Q: The target is a DapH/DapD/GlmU-related protein from Algoriphagus, possibly a single domain of it: RFTGLGGRLISVQGKGVAFSNFSSGAEEADIFNLCFIGANTQIGKGCLINTGAQIHHEVKIGDFTEVNPGAVLLGKVEVGKFCSIGANATILPKVKIGNKVTVGAGSVVMQDVPDGVTIVGVPGRIIT

The starting nanobody is: EVQLVESGGGLVQAGGSLRLSCVASGITVEDSDLAWYRQPPGNERDWVATITGDIKVYADSVKGRFTVSRDNAKNTLYLQMNSLEPEDTATYYCWDYDTDIWGQGTLVTVSS

Predicted starting complex, target first:
Amino acid sequence: RFTGLGGRLISVQGKGVAFSNFSSGAEEADIFNLCFIGANTQIGKGCLINTGAQIHHEVKIGDFTEVNPGAVLLGKVEVGKFCSIGANATILPKVKIGNKVTVGAGSVVMQDVPDGVTIVGVPGRIIT
Amino acid sequence: EVQLVESGGGLVQAGGSLRLSCVASGITVEDSDLAWYRQPPGNERDWVATITGDIKVYADSVKGRFTVSRDNAKNTLYLQMNSLEPEDTATYYCWDYDTDIWGQGTLVTVSS
């Protein structure tokens, strides 16, 4: 229910969708146009959910994480704080991504990823 | 009790095709998130493809050649493998995301 301010639009499906905070301030998550936000999701403060991203059911996203345009977080994915999920990346179901992780654009992550690394490719491989 | 049983492996010439089957019991293939993995001889198990809802995702090495699909009436997951190459030689496993159950595997050997 975001209208007229910065062109943001939230599409909510199912019941129990939860957002930790909403405000016009810099501390709240920004959810841009054409995003899909599934049931029972938790999106931390200061997150950016960019245009066309899909956040599937029961996904958890930690504070200050950026989900770039067109990225897909599939069911029950968990992403930590301060991550960058690259444009058009896909995170496979139930994968747990730690804090301060960078996922390269277009990558497919099929396994859990520890804190502080960069993962790229299809399938994703850690490069740092 | 959840069980996954793979079949359809065998010896095939390079350029050929095979369809692998994974018959499920104890879960409903239509409602499950499922994957195919393969283990080349002497190597680690590699992710091949995933199907979740209407979304199908493939490793770059098989994209355009392999197709994952479901037959809900037979409670079966398929992997259609076309344009097979010797590097596709492996034991292929199906896997269920929710239960973490693997099948026993089916061996595919691609000869040159």
């Amino acid at each position: 229910r975001f209208t007229g301010l910065g062109g943001r639009l939230i599409s909510v499906q199912g019941k129990g969708v939860a957002f930790s905070n909403f405000s016009s301030g810099a501390e709240e998550a920004d959810i841009f146009n054409l995003c899909f936000i599934g049931a029972n999701t938790q999106i931390g403060k200061g997150c950016l959910i960019n245009t066309g991203a899909q956040i599937h059911h029961e996904v958890k996203i930690g504070d200050f994480t950026e989900v770039n345009p067109g990225a897909v977080l599939l069911g029950k994915v968990e992403v930590g704080k301060f991550c960058s999920i690259g444009a058009n990346a896909t995170i496979l179901p139930k994968v747990k991504i730690g804090n301060k992780v960078t996922v390269g654009a277009g990558s497919v992550v099929m396994q859990d990823v520890p804190d502080g690394v960069t993962i790229v490719g299809v399938p994703g491989r850690i490069i740092t | 009790e959840v069980q996954l049983v793979e079949s359809g492996g065998g010896l095939v010439q390079a350029g050929g095709s095979l369809r692998l089957s994974c018959v499920a019991s104890g879960i409903t293939v239509e409602d499950s998130d499922l994957a195919w993995y393969r283990q080349p001889p002497g190597n680690e198990r590699d992710w091949v493809a995933t199907i979740t809802g209407d979304i199908k995702v493939y490793a770059d090495s098989v994209k355009g050649r392999f197709t994952v699909s479901r037959d809900n009436a037979k409670n079966t997951l398929y992997l259609q493998m076309n344009s097979l190459e010797p590097e596709d030689t492996a034991t292929y496993y199906c896997w269920d995301y929710d239960t973490d159950i693997w099948g026993q595997g089916t061996l595919v050997t691609v000869s040159s």

A: Every structure and outcome discussed here is computed, and none is measured.

Q: Numbering each chain sequentially, what does the binder swap p.Tyr97Phe do in CDR3?

A: The modelled interface deteriorates sharply. Tyr97 rests against target Pro93 and hydrogen-bonds to the backbone of Lys94. With Phe, no reliable pose emerges. The missing hydroxyl may matter, but there are no new contacts to inspect.

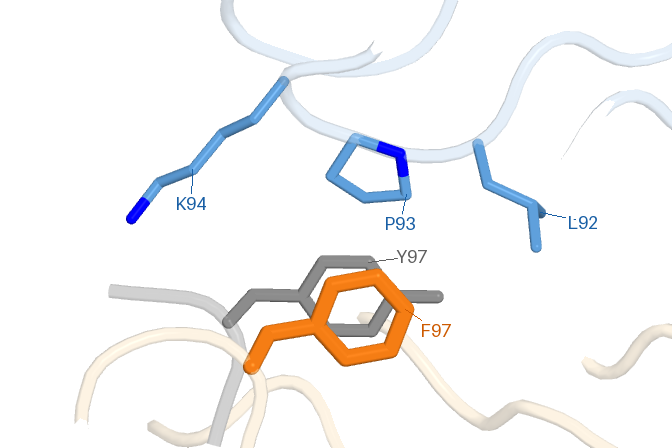
The p.Tyr97Phe swap beside target Leu92, Pro93 and Lys94, with the old side chain gray, the new one orange and target residues blue. The close-ups each come from a single predicted structure, whose polar contacts are dashed; the description keeps to bonds found in a majority of the models.

Q: And p.Tyr97Met?

A: The modelled interface deteriorates. Met still reaches target Pro93, but the Lys94 hydrogen bond goes, and binder Val57 leaves target Leu92. A flexible chain may anchor this spot less well than tyrosine.

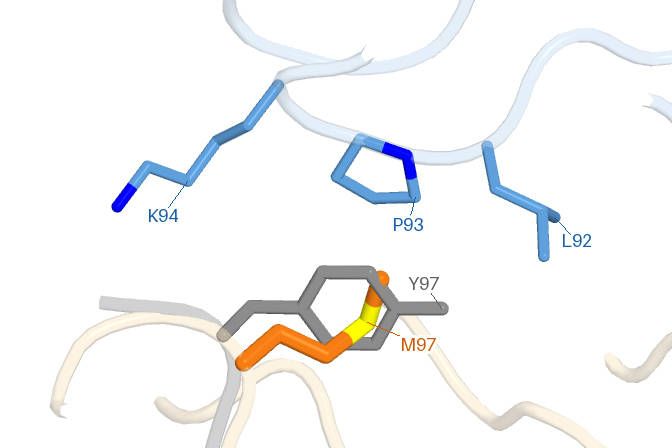
The p.Tyr97Met swap near target Leu92, Pro93 and Lys94.

Q: What about p.Gly53Asp/p.Ile55Val/p.Lys56Leu in CDR2?

A: Together they make the modelled interface deteriorate. Asp53 grazes target His56 and His57, where Gly had no lasting contact. Val55 settles against target Leu74, which Ile only brushed, and binder position 56 stays unengaged. These contacts do not explain the loss.

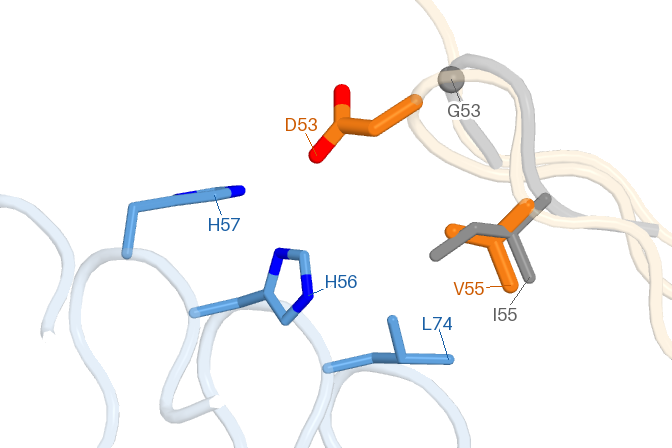
The p.Ile55Val and p.Gly53Asp swaps with target His56, His57 and Leu74.

Q: How does p.Asp33Gln/p.Thr50Lys/p.Asp98Leu fare, with a swap in each CDR?

A: The modelled interface deteriorates greatly, leaving no dependable pose. In the parent sequence, Asp33 touches target Pro93, Thr50 touches Leu92, and Asp98 forms a salt bridge with Lys94. Removing two acids and adding a lysine may be unwelcome near that positive residue, though no swap is isolated.

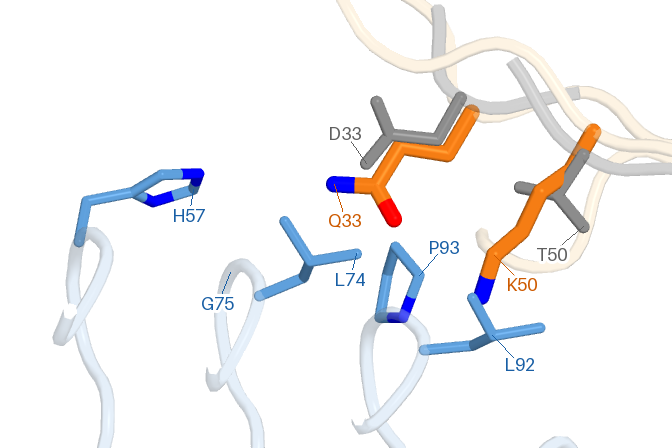
The p.Thr50Lys and p.Asp33Gln swaps, overlaid on the parent's pose, near target Leu74, Leu92 and Pro93.

Q: What happens with p.Ile55Leu?

A: The modelled interface deteriorates. Leu lies against target Leu74 more steadily than Ile, but binder Thr52 loses target Pro93 and binder Val57 loses target Leu92. The local gain seems to cost the loop its fit elsewhere.

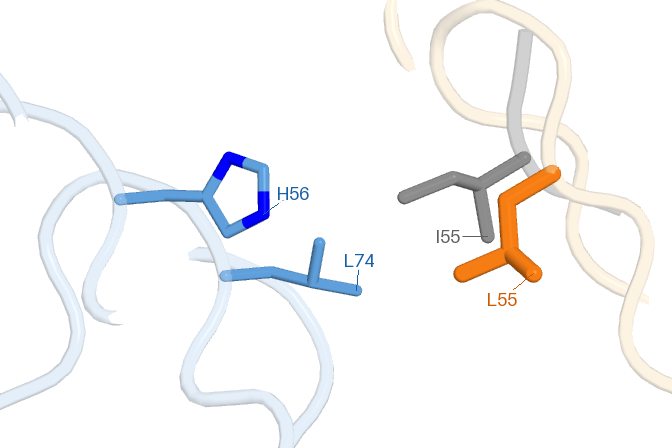
The p.Ile55Leu swap beside target His56 and Leu74.

Q: And p.Asp98Tyr in CDR3?

A: The modelled interface deteriorates severely. Asp98 pairs with target Lys94, whereas the Tyr variant has no trustworthy placement. A bulky neutral ring probably suits this charged spot poorly.

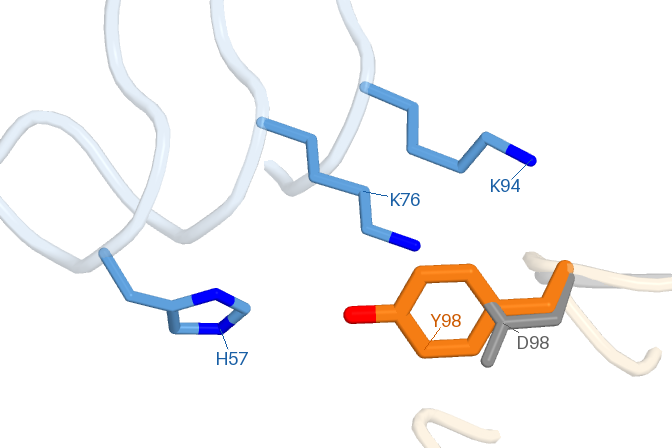
The p.Asp98Tyr swap, overlaid on the parent's pose, near target His57, Lys76 and Lys94.

Q: What comes of p.Thr52Ala/p.Gly53Asp/p.Ile55His?

A: The modelled interface improves, and this becomes the parent sequence. Ala52 keeps threonine's contacts with target Leu74 and Pro93, and Asp53 adds a hydrogen bond to target His56. Where Ile made glancing contact, His55 hydrogen-bonds to target Gln54 and sits against Val72 and Leu74. A ring with polar nitrogens plausibly suits this partly polar, partly greasy patch, but the credit belongs to the group.

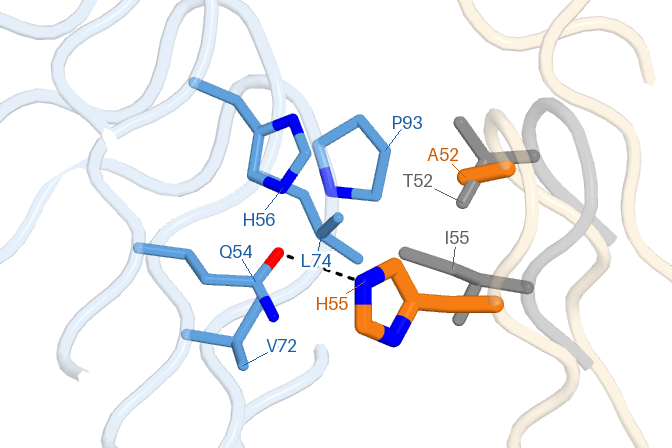
The p.Ile55His and p.Thr52Ala swaps among target Gln54, His56, Val72, Leu74 and Pro93.

Q: From that parent, what does p.Ala52Arg/p.Asp53Gly/p.Asp98Ser do?

A: The modelled interface deteriorates drastically, and the pose becomes uncertain. The swaps remove the acids that bond to target His56 and to Lys76, Asp98's partner in this parent. Arg may also crowd Ala52's place against target Leu74 and Pro93.

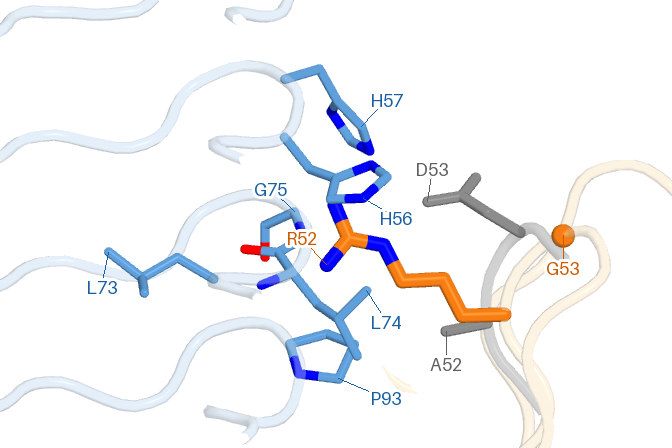
The p.Ala52Arg and p.Asp53Gly swaps, overlaid on the parent's pose, near target His56, Leu74 and Pro93.

Q: How does p.Asp98Tyr behave in this background?

A: Again the modelled interface deteriorates heavily. Tyr leans on target Lys76 and Lys94 but cannot replace the salt bridge. Binder Asp53 gains packing against target His56, yet Ala52 loses target Pro93 and framework Asp60 loses its backbone hydrogen bond to target Val122. The ring may shift the whole binder.

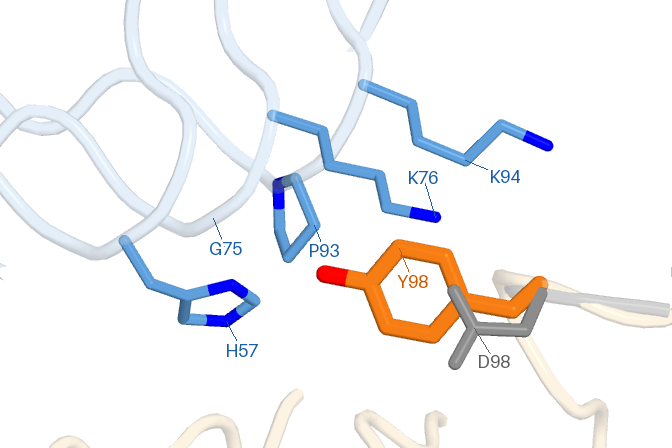
The p.Asp98Tyr swap beside target Lys76, Pro93 and Lys94.

Q: What about p.Asp54Ala in CDR2?

A: The modelled interface deteriorates. Neither Asp nor Ala holds a contact with the target, so the contacts offer no explanation. An effect on loop shape or overall charge is possible.

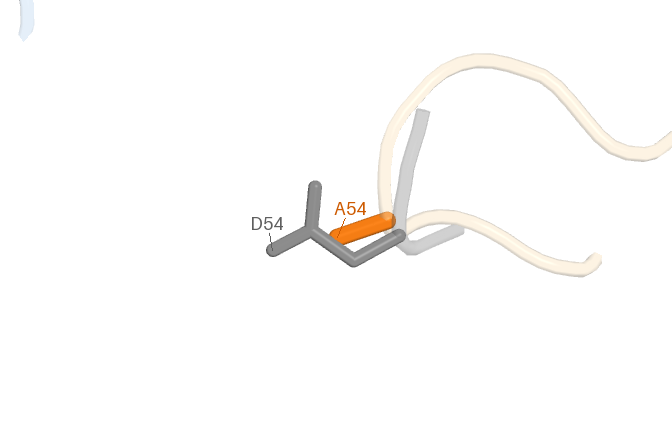
The p.Asp54Ala swap, with no target residue close enough to draw.

Q: And p.Asp53Glu/p.His55Ile/p.Tyr97Asp?

A: The modelled interface deteriorates markedly. Glu53 hydrogen-bonds to target His57 as well as His56, but Ile55 keeps only the nonpolar contacts, losing target Gln54, and Asp97 merely skims target Pro93 and Lys94. Binder Trp47, Val57 and Asp98 gain target Val122, Thr90 and Lys94 respectively. However, Trp47 and Val57 both leave target Leu92, and Asp60's backbone bond breaks, which suggests a less favorable seating.

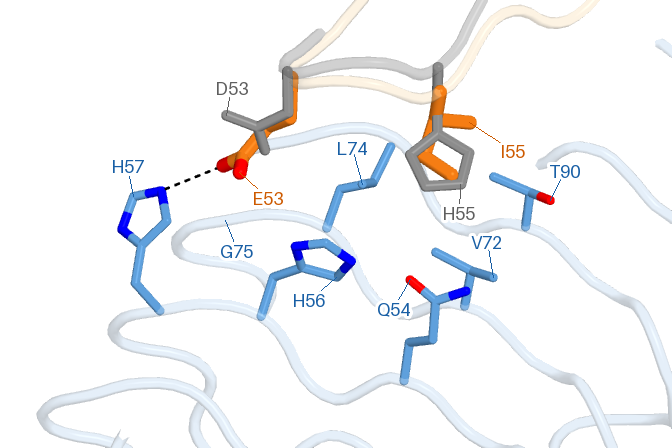
The p.His55Ile and p.Asp53Glu swaps with target Gln54, His56, His57, Val72 and Leu74.

Q: What does p.Tyr97Phe do to the present parent sequence?

A: It makes the modelled interface deteriorate. Phe keeps target Pro93 and the backbone bond to Lys94, and even adds Leu92. The contacts do not account for this, but both Phe trials suggest that the hydroxyl helps.

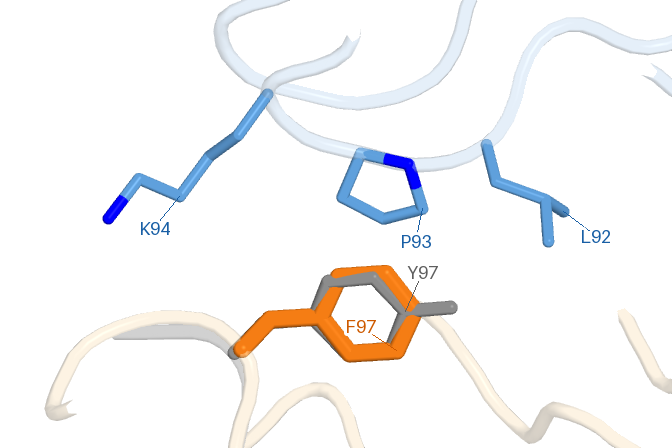
The p.Tyr97Phe swap against target Leu92, Pro93 and Lys94.

Q: How about p.Asp53Trp/p.His55Phe/p.Val57Thr?

A: The modelled interface deteriorates by a wide margin. Trp53 and Phe55 give up the hydrogen bonds to target His56 and Gln54, although Phe keeps Val72 and Leu74 and adds Thr90. The more polar Thr57 loosens valine's hold on target Leu92 and Val108. Binder Trp47 loses target Pro123, Ala52 loses Pro93, and Asp60's backbone bond goes. Extra aromatic surface apparently cannot compensate.

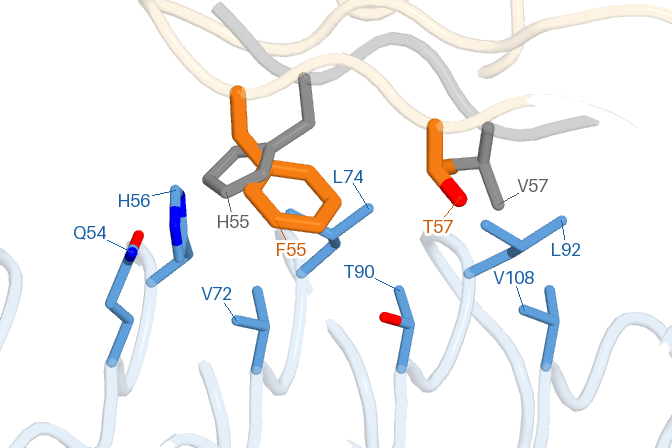
The p.His55Phe and p.Val57Thr swaps near target Gln54, Leu74, Thr90, Leu92 and Val108.

Q: What follows from p.Asp33Glu/p.Asp53Ser/p.Tyr97Asn?

A: The modelled interface deteriorates steeply, with no credible pose. Asp33 and Tyr97 both rest on target Pro93 in the parent, and Asp53 bonds to target His56. Disturbing both sites at once may be too much, though the blame cannot be divided.

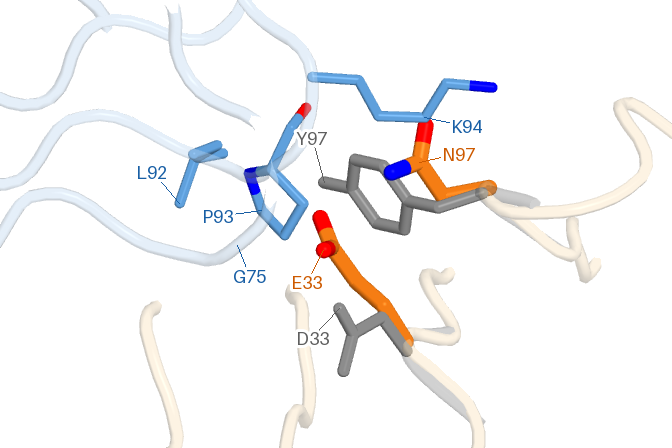
The p.Tyr97Asn and p.Asp33Glu swaps, overlaid on the parent's pose, near target Leu92, Pro93 and Lys94.

Q: And p.Asp53Glu/p.Tyr58Ile/p.Asp98Gly?

A: The modelled interface is essentially unchanged, and the parent sequence stays. Glu53 touches target His56 without the hydrogen bond, Ile58 brushes target Val122 as Tyr did, and Gly98 gives up the Lys76 salt bridge, only grazing target Lys94. Binder Trp47 gains target Val122 while Val57 loses Leu92. The salt bridge thus looks dispensable in this combination, so tyrosine's trouble at 98 may lie in its bulk.

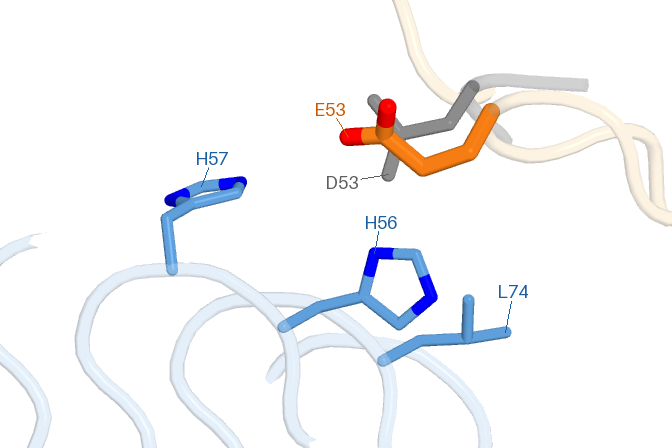
The p.Asp53Glu swap beside target His56, His57 and Leu74.

Q: What does p.Lys56Leu do alone?

A: The modelled interface improves, giving a new parent sequence. Neither side chain has a persistent target contact, so the cause is not visible. Leucine might favor a useful CDR2 shape.

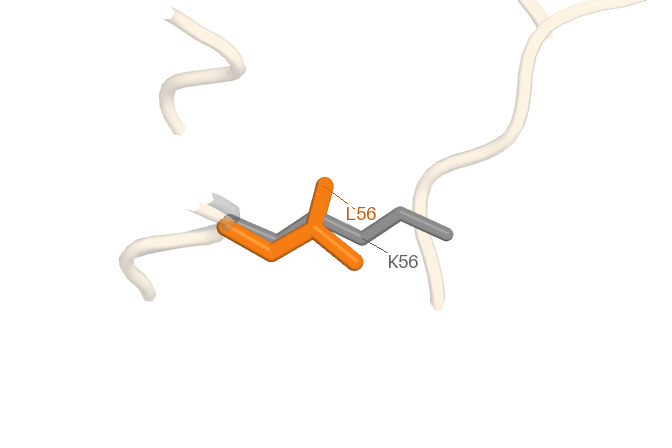
The p.Lys56Leu swap, with no target residue within drawing range.

Q: What about p.Tyr58Met in CDR2?

A: The modelled interface holds about level, and the swap is not kept. Met, like Tyr, only just reaches target Val122, which suggests a tolerant position at the rim.

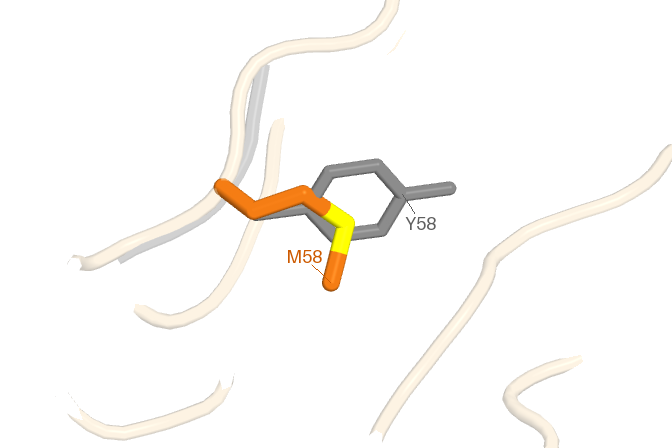
The p.Tyr58Met swap, with no target residue near enough to show.

Q: How does p.Ala52Thr/p.Asp53Gly/p.Leu56Lys turn out?

A: The modelled interface deteriorates sharply, and no firm pose remains. In this parent, Ala52 rests on target Pro93, Asp53 lies against target His56, and Leu56 is unengaged. Reverting them leaves the starting sequence with only His55 changed, so that histidine appears to need support from its neighbors.

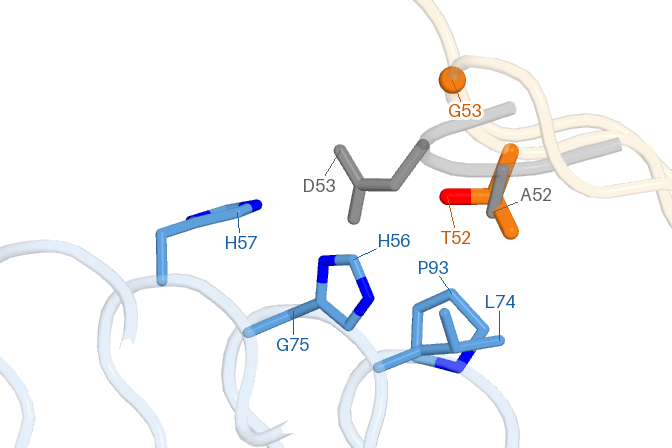
The p.Ala52Thr and p.Asp53Gly swaps, overlaid on the parent's pose, near target His56, Leu74 and Pro93.

Q: And p.Ala52Val/p.His55Ile/p.Leu56Glu?

A: Here the modelled interface deteriorates. Val52 adds target Leu74 to its Pro93 contact, and Glu56, like Leu, has no steady partner. Ile55 loses the hydrogen bond to target Gln54 and only skims Val72 and Leu74. That is a plausible cause, though it is not isolated.

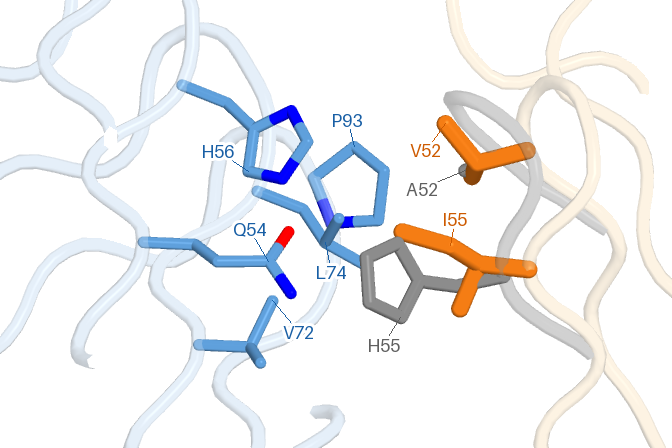
The p.His55Ile and p.Ala52Val swaps among target Gln54, Val72, Leu74 and Pro93.

Q: Which design comes out best overall?

A: The one carrying p.Thr52Ala/p.Gly53Asp/p.Ile55His/p.Lys56Leu. Its modelled interface improves greatly on the start, though the prediction is only moderately confident. Its sequence is: EVQLVESGGGLVQAGGSLRLSCVASGITVEDSDLAWYRQPPGNERDWVATIADDHLVYADSVKGRFTVSRDNAKNTLYLQMNSLEPEDTATYYCWDYDTDIWGQGTLVTVSS

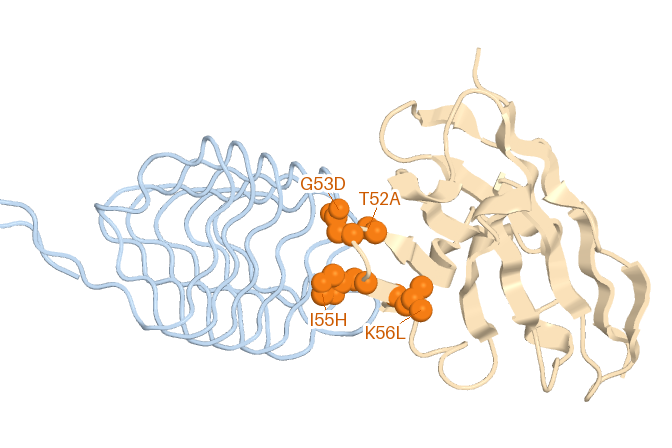
The whole final complex, with the target pale blue, the binder pale orange and side chains that differ from the start as orange spheres.

Q: What does this target want from a binder?

A: The predictions favor covering its nonpolar loop residues and meeting the polar ones at their edges. Framework Trp47 spans target Leu92, Val108, Met110 and Pro123, helped by binder Thr50 on Leu92 and hydrophobic Val57 on Leu92 and Val108. Binder Asp60 bonds backbone to backbone with target Val122. Trp47 and Asp60 are never swapped, so their roles rest on contacts alone.

Around target Pro93, the models favor binder Asp33, a small residue at 52 and Tyr97, which outperforms Phe and Met. In CDR2, Ala52, an acid at 53 beside target His56, and His55 linking target Gln54 with Val72 and Leu74 do well as a set. Binder Asp54 and Leu56 help without steady contact, while position 58 is tolerant. Asp98 suits target Lys76 and Lys94, although Gly is accepted in one combination.

The predictions argue against tyrosine at 98 and, less certainly because the swaps come in groups, against long basic side chains at 50 or 52 and hydrophobic replacements for the bonding residues at 53 and 55. They also disfavor local gains that loosen the hold on target Leu92, Pro93 and Val122.